# A nanobody against a bacterial ubiquitin-like domain

The starting design was a 115-residue nanobody modelled against a bacterial ubiquitin-like domain-containing protein.

Target sequence: MTAPFVTNLRSGSDRPIQVGNGDGQVLRMRAQVASMWDAIRIDASPEATVREVKLAALERLVPDSFPPDQYAVKLRGFEVLDENSTVTDAGAVDGSIFLILDRRRRPTR

Starting nanobody: QLQLVESGGGLVQAGGSMRLSCAASRNINDLMIGWHRQAPGKQRELVAKITEESIYYADSVKGRFTISRDNTKNTVYLQMNSLKVEDTAVYYCAALDLNTGETYWGQGTQVTVSS

Predicted structure:
């Protein structure tokens, strides 16, 4: 039986993408791309950067993406201004979701 | 935990009108809510979306469809006018929580436009 097209738990069917190469515990998180209405699962080393998570999500979900600087990354409603910071320094914990938004595609402008 | 309850689909003749409703189980102020559609053999496409601050329409529906919200009823509407056969699709309501990044999808409602 094929799953419904608006499938249940889309991100739950794929293997997590590994980000960062450190030894040790990973943070199990998701990166949501708002324009695609979709997310990927990520296993991030604590030293992985927010930019690395952003790029992994864009590469997987947005094959013809605009340049990465056209997208913002938010955590718990606030933009991460320094994307070279580590995911932990940006405030990510296990279960966090980074939200990736197109800076230029605001519908009412 | 957010539930979306869609209503309003059905059969309509070309040139006709139809309104879809999407009722959320909680306050919608911090949600981006969108209508998506999928025709047979096609990929799902965003039709319209609305936040507290902005509205977007796909070019294929601009001028014919109107998205609106009623915060007191936690409901988003899609008014579809001047319907064409190519508007035939399953229409899905979706919400993205702008604080958490979580997404939620309705079960979809069929819209069929006959010539």

All structures and binding changes here were computed, not measured. Numbering runs sequentially along each chain, without an antibody scheme.

The nanobody gathered Met32 (CDR1), His36 (framework), and Ala94 and Leu96 (CDR3) around target Trp37. Further along CDR3, Asn99 made a backbone-to-backbone hydrogen bond with target Gly77, and Glu102 formed a salt bridge with target Arg30. In CDR2, Ser54 rested on target Pro107, while framework residues Gln38 and Trp105 met target Phe5 and Val6.

## The CDR2 side

In the first step, the Tyr56Arg variant was predicted to perform far worse than the starting design. Tyr56, in CDR2, had no steady target contact, yet with arginine the nanobody could not be placed reliably. Added positive charge may have suited the target's arginine-rich tail poorly.

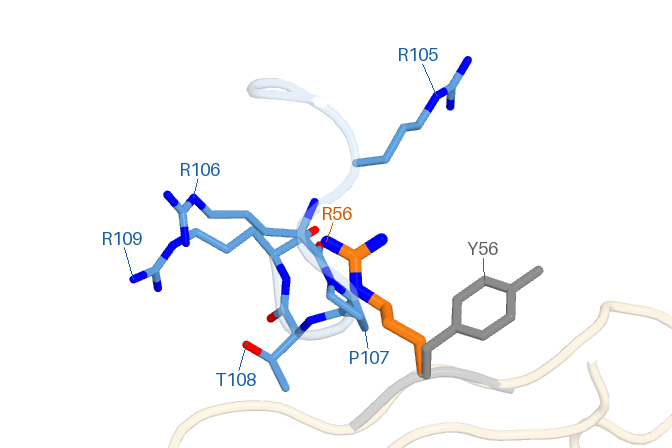
Tyr56Arg overlaid on the earlier pose, with the old side chain gray, the new one orange and target Arg105 through Arg109 blue. Here and below, any dashes link polar atoms that lie close in one sampled model; the text counts only contacts that most of the models share.

For Glu52Asp, the computed change in binding was essentially none. Neither acid held a steady contact from this CDR2 position, so shortening the side chain apparently mattered little. The starting design stayed.

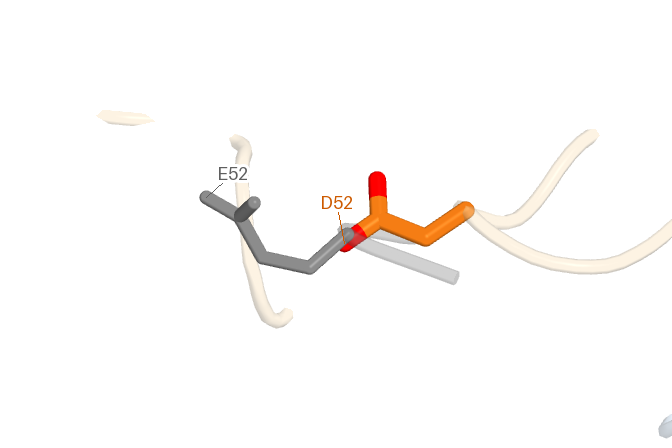
Glu52Asp, with no target residue near enough to draw.

## CDR3 and target Trp37

Ile55Ser+Leu96Val pushed predicted binding sharply downward. Ile55, in CDR2, had no lasting contact, but Leu96 had lain against target Gln32, Ala34, Trp37 and Leu99. The variant had no dependable pose and was dropped. Valine may have been too short for that patch, or serine may have unsettled CDR2.

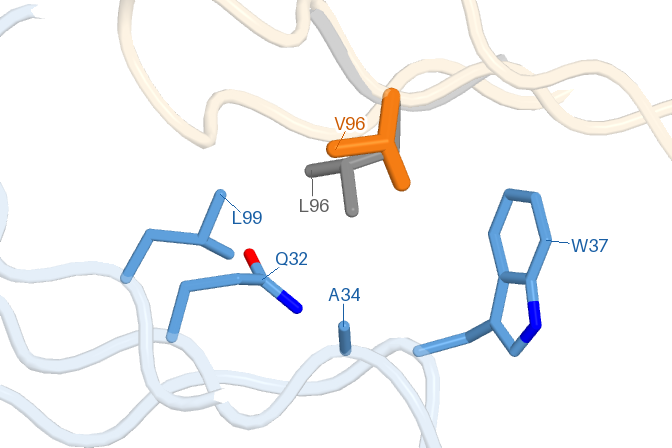
Leu96Val overlaid on the earlier pose, beside target Gln32, Ala34, Trp37 and Leu99.

Taken on its own, Leu96Ile appeared to favor binding in the model, and it became the best design so far. Isoleucine kept target Ala34 and Trp37 but gave up Gln32 and Leu99. Elsewhere, the nanobody's Lys49 reached target Trp37, its Thr103 gained a hydrogen bond to target Gln32, and its Trp105 left target Val6. Isoleucine branches nearer the backbone than leucine, which may have seated the surrounding residues better.

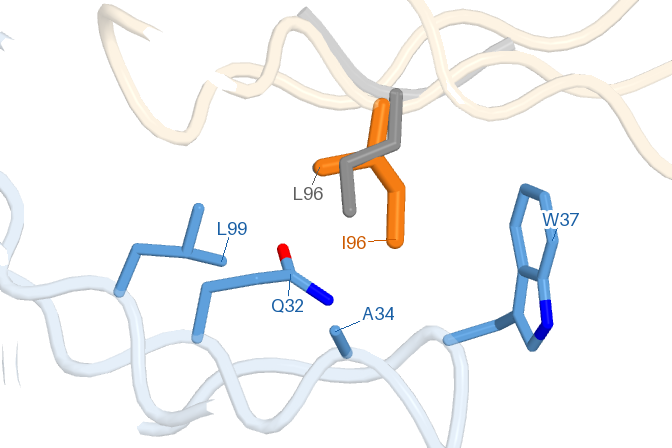
Leu96Ile among target Gln32, Ala34, Trp37 and Leu99.

The computed verdict on Ala94Val+Ala95Gly was strongly detrimental. In CDR3, Ala94 had pressed against target Trp37 and Ala95 had grazed it; afterward, no reliable placement emerged. Valine could have crowded the ring, or glycine could have loosened the base of the loop.

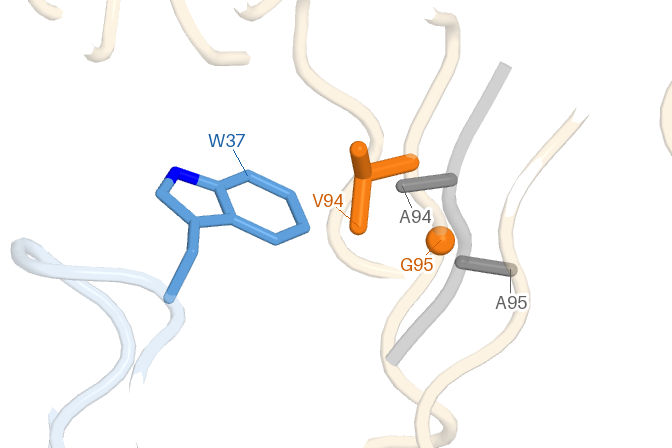
Ala94Val+Ala95Gly beside target Trp37.

With Ile96Val+Gly101His, the modelled interaction lost much of its strength against the best design so far. Ile96 had contacted target Ala34 and Trp37, while Gly101, also in CDR3, had skimmed target Gln32, Ile97 and Leu99. The new pose was uncertain. Valine at 96 had now fared badly twice, but never alone, and histidine's bulk could equally have been responsible here.

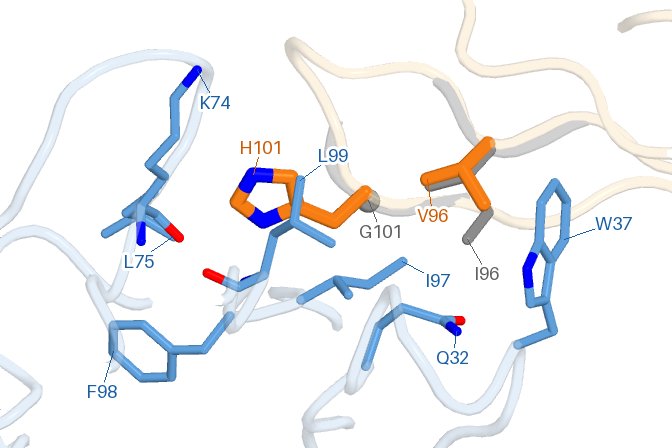
Ile96Val+Gly101His overlaid on the earlier pose, near target Gln32, Trp37, Ile97 and Leu99.

## The CDR2 and CDR3 loops

The Glu53Phe variant was predicted to perform far worse than the best design so far. Glu53, in CDR2, had no steady partner, and the variant could not be positioned with confidence. The contacts did not explain why trading an acid for an aromatic ring cost so much.

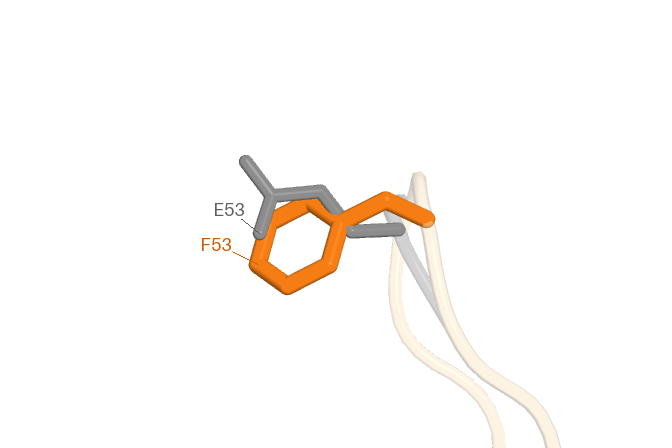
Glu53Phe overlaid on the earlier pose, with no target residue close enough to show.

For Leu98Pro, the predicted change in binding was a large decrease. Leu98, in CDR3, had only brushed target Lys74, Gly77, Leu99 and Leu101, and proline left no trustworthy pose. Proline restricts the backbone, so it may have distorted the loop beside the hydrogen bond made by the nanobody's Asn99.

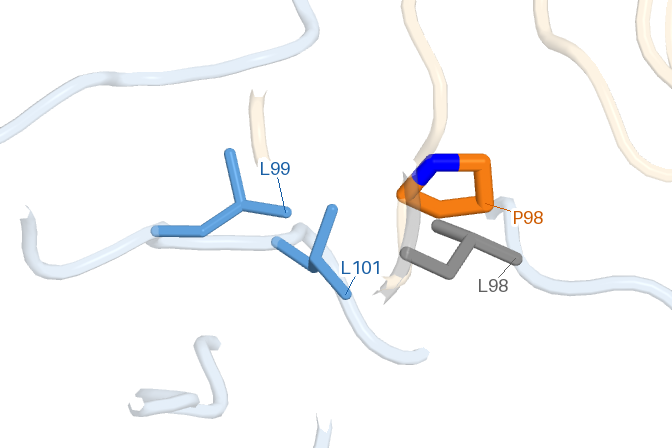
Leu98Pro near target Leu99 and Leu101.

Ser54Asn+Ile96Leu pushed expected binding downward. Ser54 by then had no steady contact, whereas Ile96 sat on target Ala34 and Trp37; the variant's placement was unresolved. Undoing the earlier gain at 96 plausibly contributed, though asparagine's share was unknown. Only Leu96Ile was carried forward.

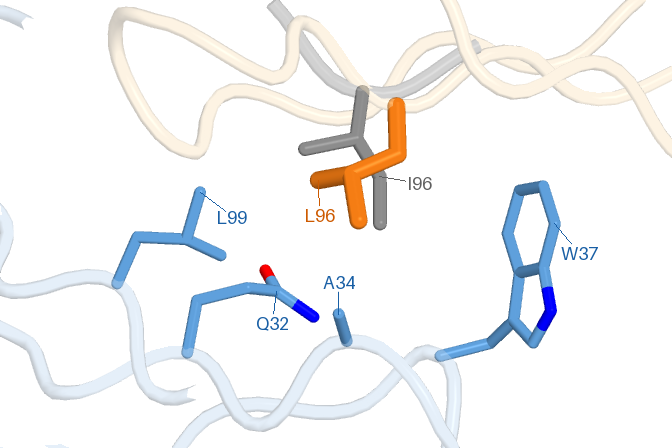
Ile96Leu beside target Gln32, Ala34, Trp37 and Leu99.

## CDR2 and the target's tail

Taken as a pair, Glu53Asp+Ser54Glu appeared to favor modelled binding, and both joined the best design so far. The pose shifted, and two positions without steady contacts now lay against target Arg106, with Glu54 also hydrogen-bonding to its backbone. Extra negative charge probably suited this basic stretch, although no salt bridge appeared and neither change could be credited alone.

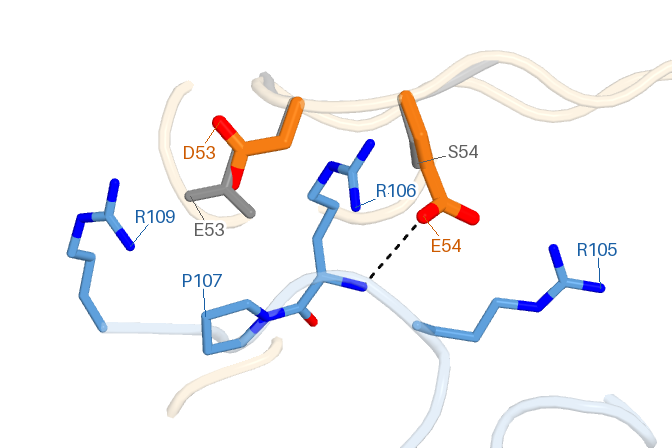
Glu53Asp+Ser54Glu, with the old nanobody overlaid on the new pose, near target Arg105, Arg106, Pro107 and Arg109.

The computed verdict on Glu54Tyr was detrimental. Tyrosine lay against target Arg105 and Pro107 but lost glutamate's packing and hydrogen bond with target Arg106. The ring apparently could not make up for those contacts or the charge, and Glu54 stayed.

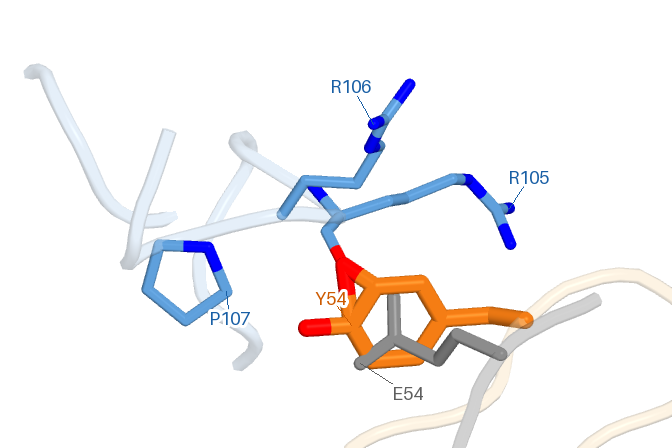
Glu54Tyr beside target Arg105, Arg106 and Pro107.

## The polar contacts of CDR3

With Thr103Ser, the predicted interaction gained strength over the best design so far, and the change was kept. Serine preserved this CDR3 position's hydrogen bond to Gln32, on a target strand. The pose shifted, and the nanobody's Ile96 now reached that glutamine too. Removing threonine's methyl group may have allowed a closer fit.

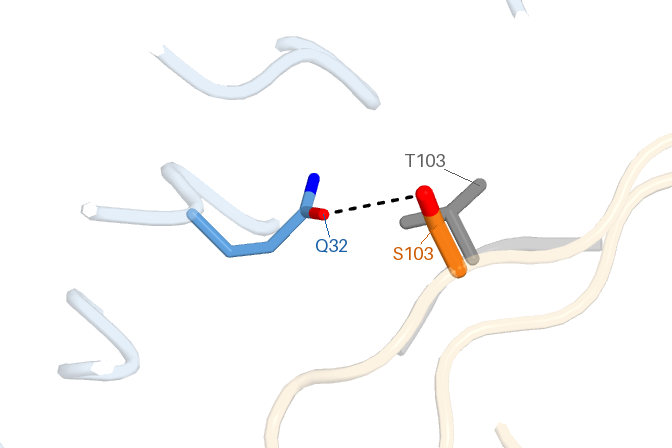
Thr103Ser beside target Gln32.

The Glu102Val variant was predicted to perform worse than the best design so far. Glutamate had paired with target Arg30 and leaned on target Ile97; valine lost the salt bridge and only grazed that isoleucine. The pose moved, and the nanobody's Trp105 lost contact with target Trp37. The missing charge pair was a likely cause.

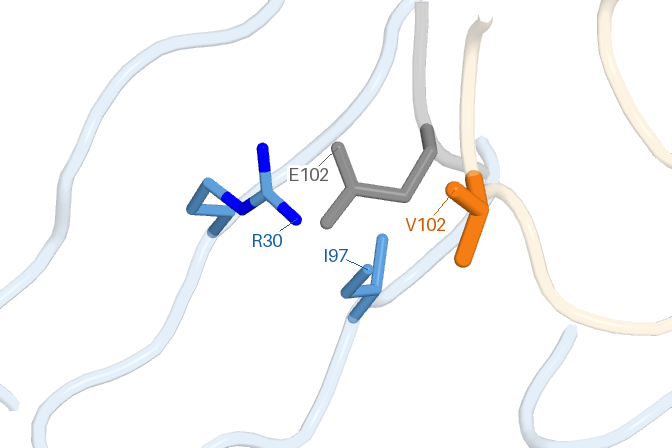
Glu102Val near target Arg30 and Ile97.

For Glu102Arg, the computed change in binding was a decrease. Arginine still lay against target Ile97 but could not form the salt bridge with target Arg30. Packing alone therefore seemed insufficient, which strengthened the case for an acid here.

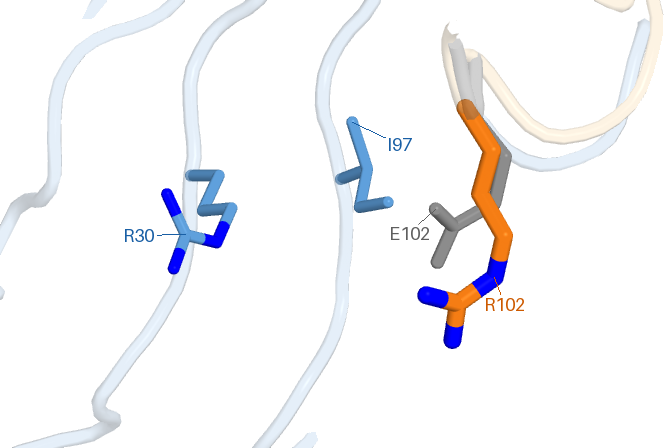
Glu102Arg near target Arg30 and Ile97.

Gly34Ala+Glu102Asp drove predicted binding steeply downward. Gly34, in CDR1, had lightly touched target Trp37, and Glu102 had held the salt bridge; the variant had no reliable pose. Aspartate kept the charge but may have lacked the reach, or alanine's methyl group may have crowded the tryptophan.

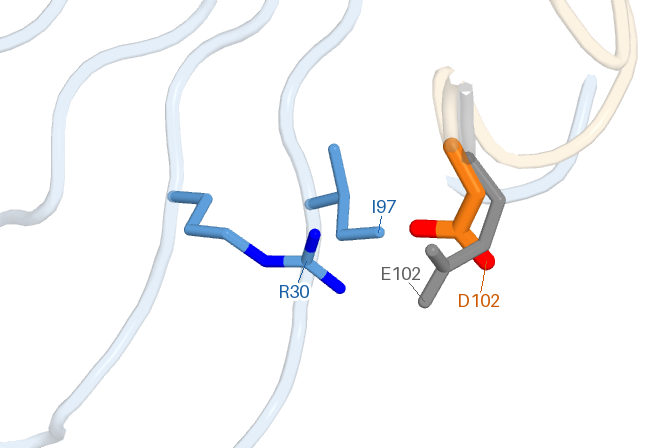
Glu102Asp overlaid on the earlier pose, beside target Arg30 and Ile97.

Taken together, Asn99Asp+Ser103Thr appeared to disfavor modelled binding strongly. The backbone hydrogen bond to target Gly77 and the bond to target Gln32 both survived, though the nanobody's Trp105 left target Trp37. Threonine reversed an earlier gain and aspartate added a charge, but the contacts did not fully explain so large a loss.

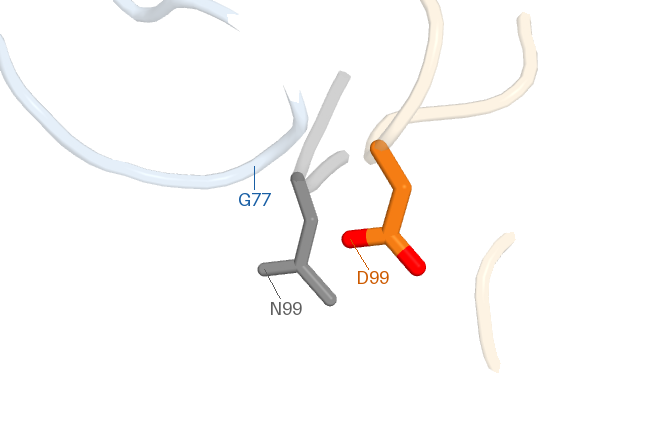
Asn99Asp beside target Gly77.

## The whole interface

The best design overall carried Glu53Asp+Ser54Glu+Leu96Ile+Thr103Ser. It was predicted to bind far better than the start, with a confidently modelled interface.

Final nanobody: QLQLVESGGGLVQAGGSMRLSCAASRNINDLMIGWHRQAPGKQRELVAKITEDEIYYADSVKGRFTISRDNTKNTVYLQMNSLKVEDTAVYYCAAIDLNTGESYWGQGTQVTVSS

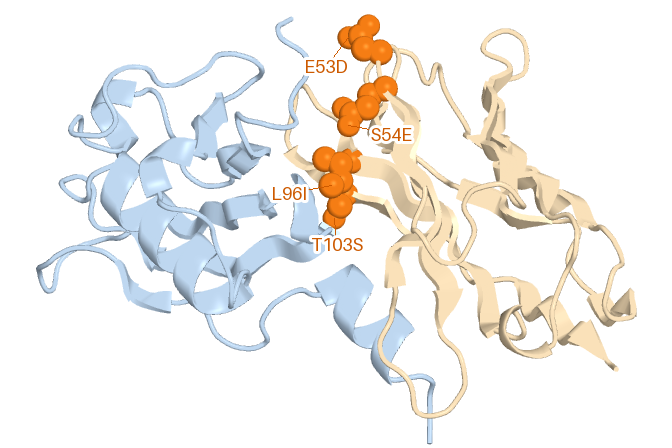
The final complex, with the target pale blue, the nanobody pale orange and side chains differing from the start as orange spheres.

The predictions favored a close fit around target Trp37, supplied by the nanobody's Met32, His36, Leu46, Lys49, Ala94, Ile96 and Trp105. Isoleucine was preferred to leucine at 96. Framework residues Arg44, Tyr92 and Trp105 covered the target's helical Phe5, Val6 and Leu9.

Around that center, they favored glutamate at 102 for target Arg30, a small hydroxyl side chain at 103 for target Gln32, and a backbone at 99 placed to meet target Gly77. They also preferred acids at 53 and 54 near the basic tail, although in the final pose only Asp53 kept a steady contact, with target Pro107.

They disfavored arginine at 56, the aromatic rings tried at 53 and 54, proline at 98 and loss of the acid at 102. Valine at 96, aspartate at 99 and extra bulk at 34, 94 or 101 also looked best avoided, though each was tried only alongside another change.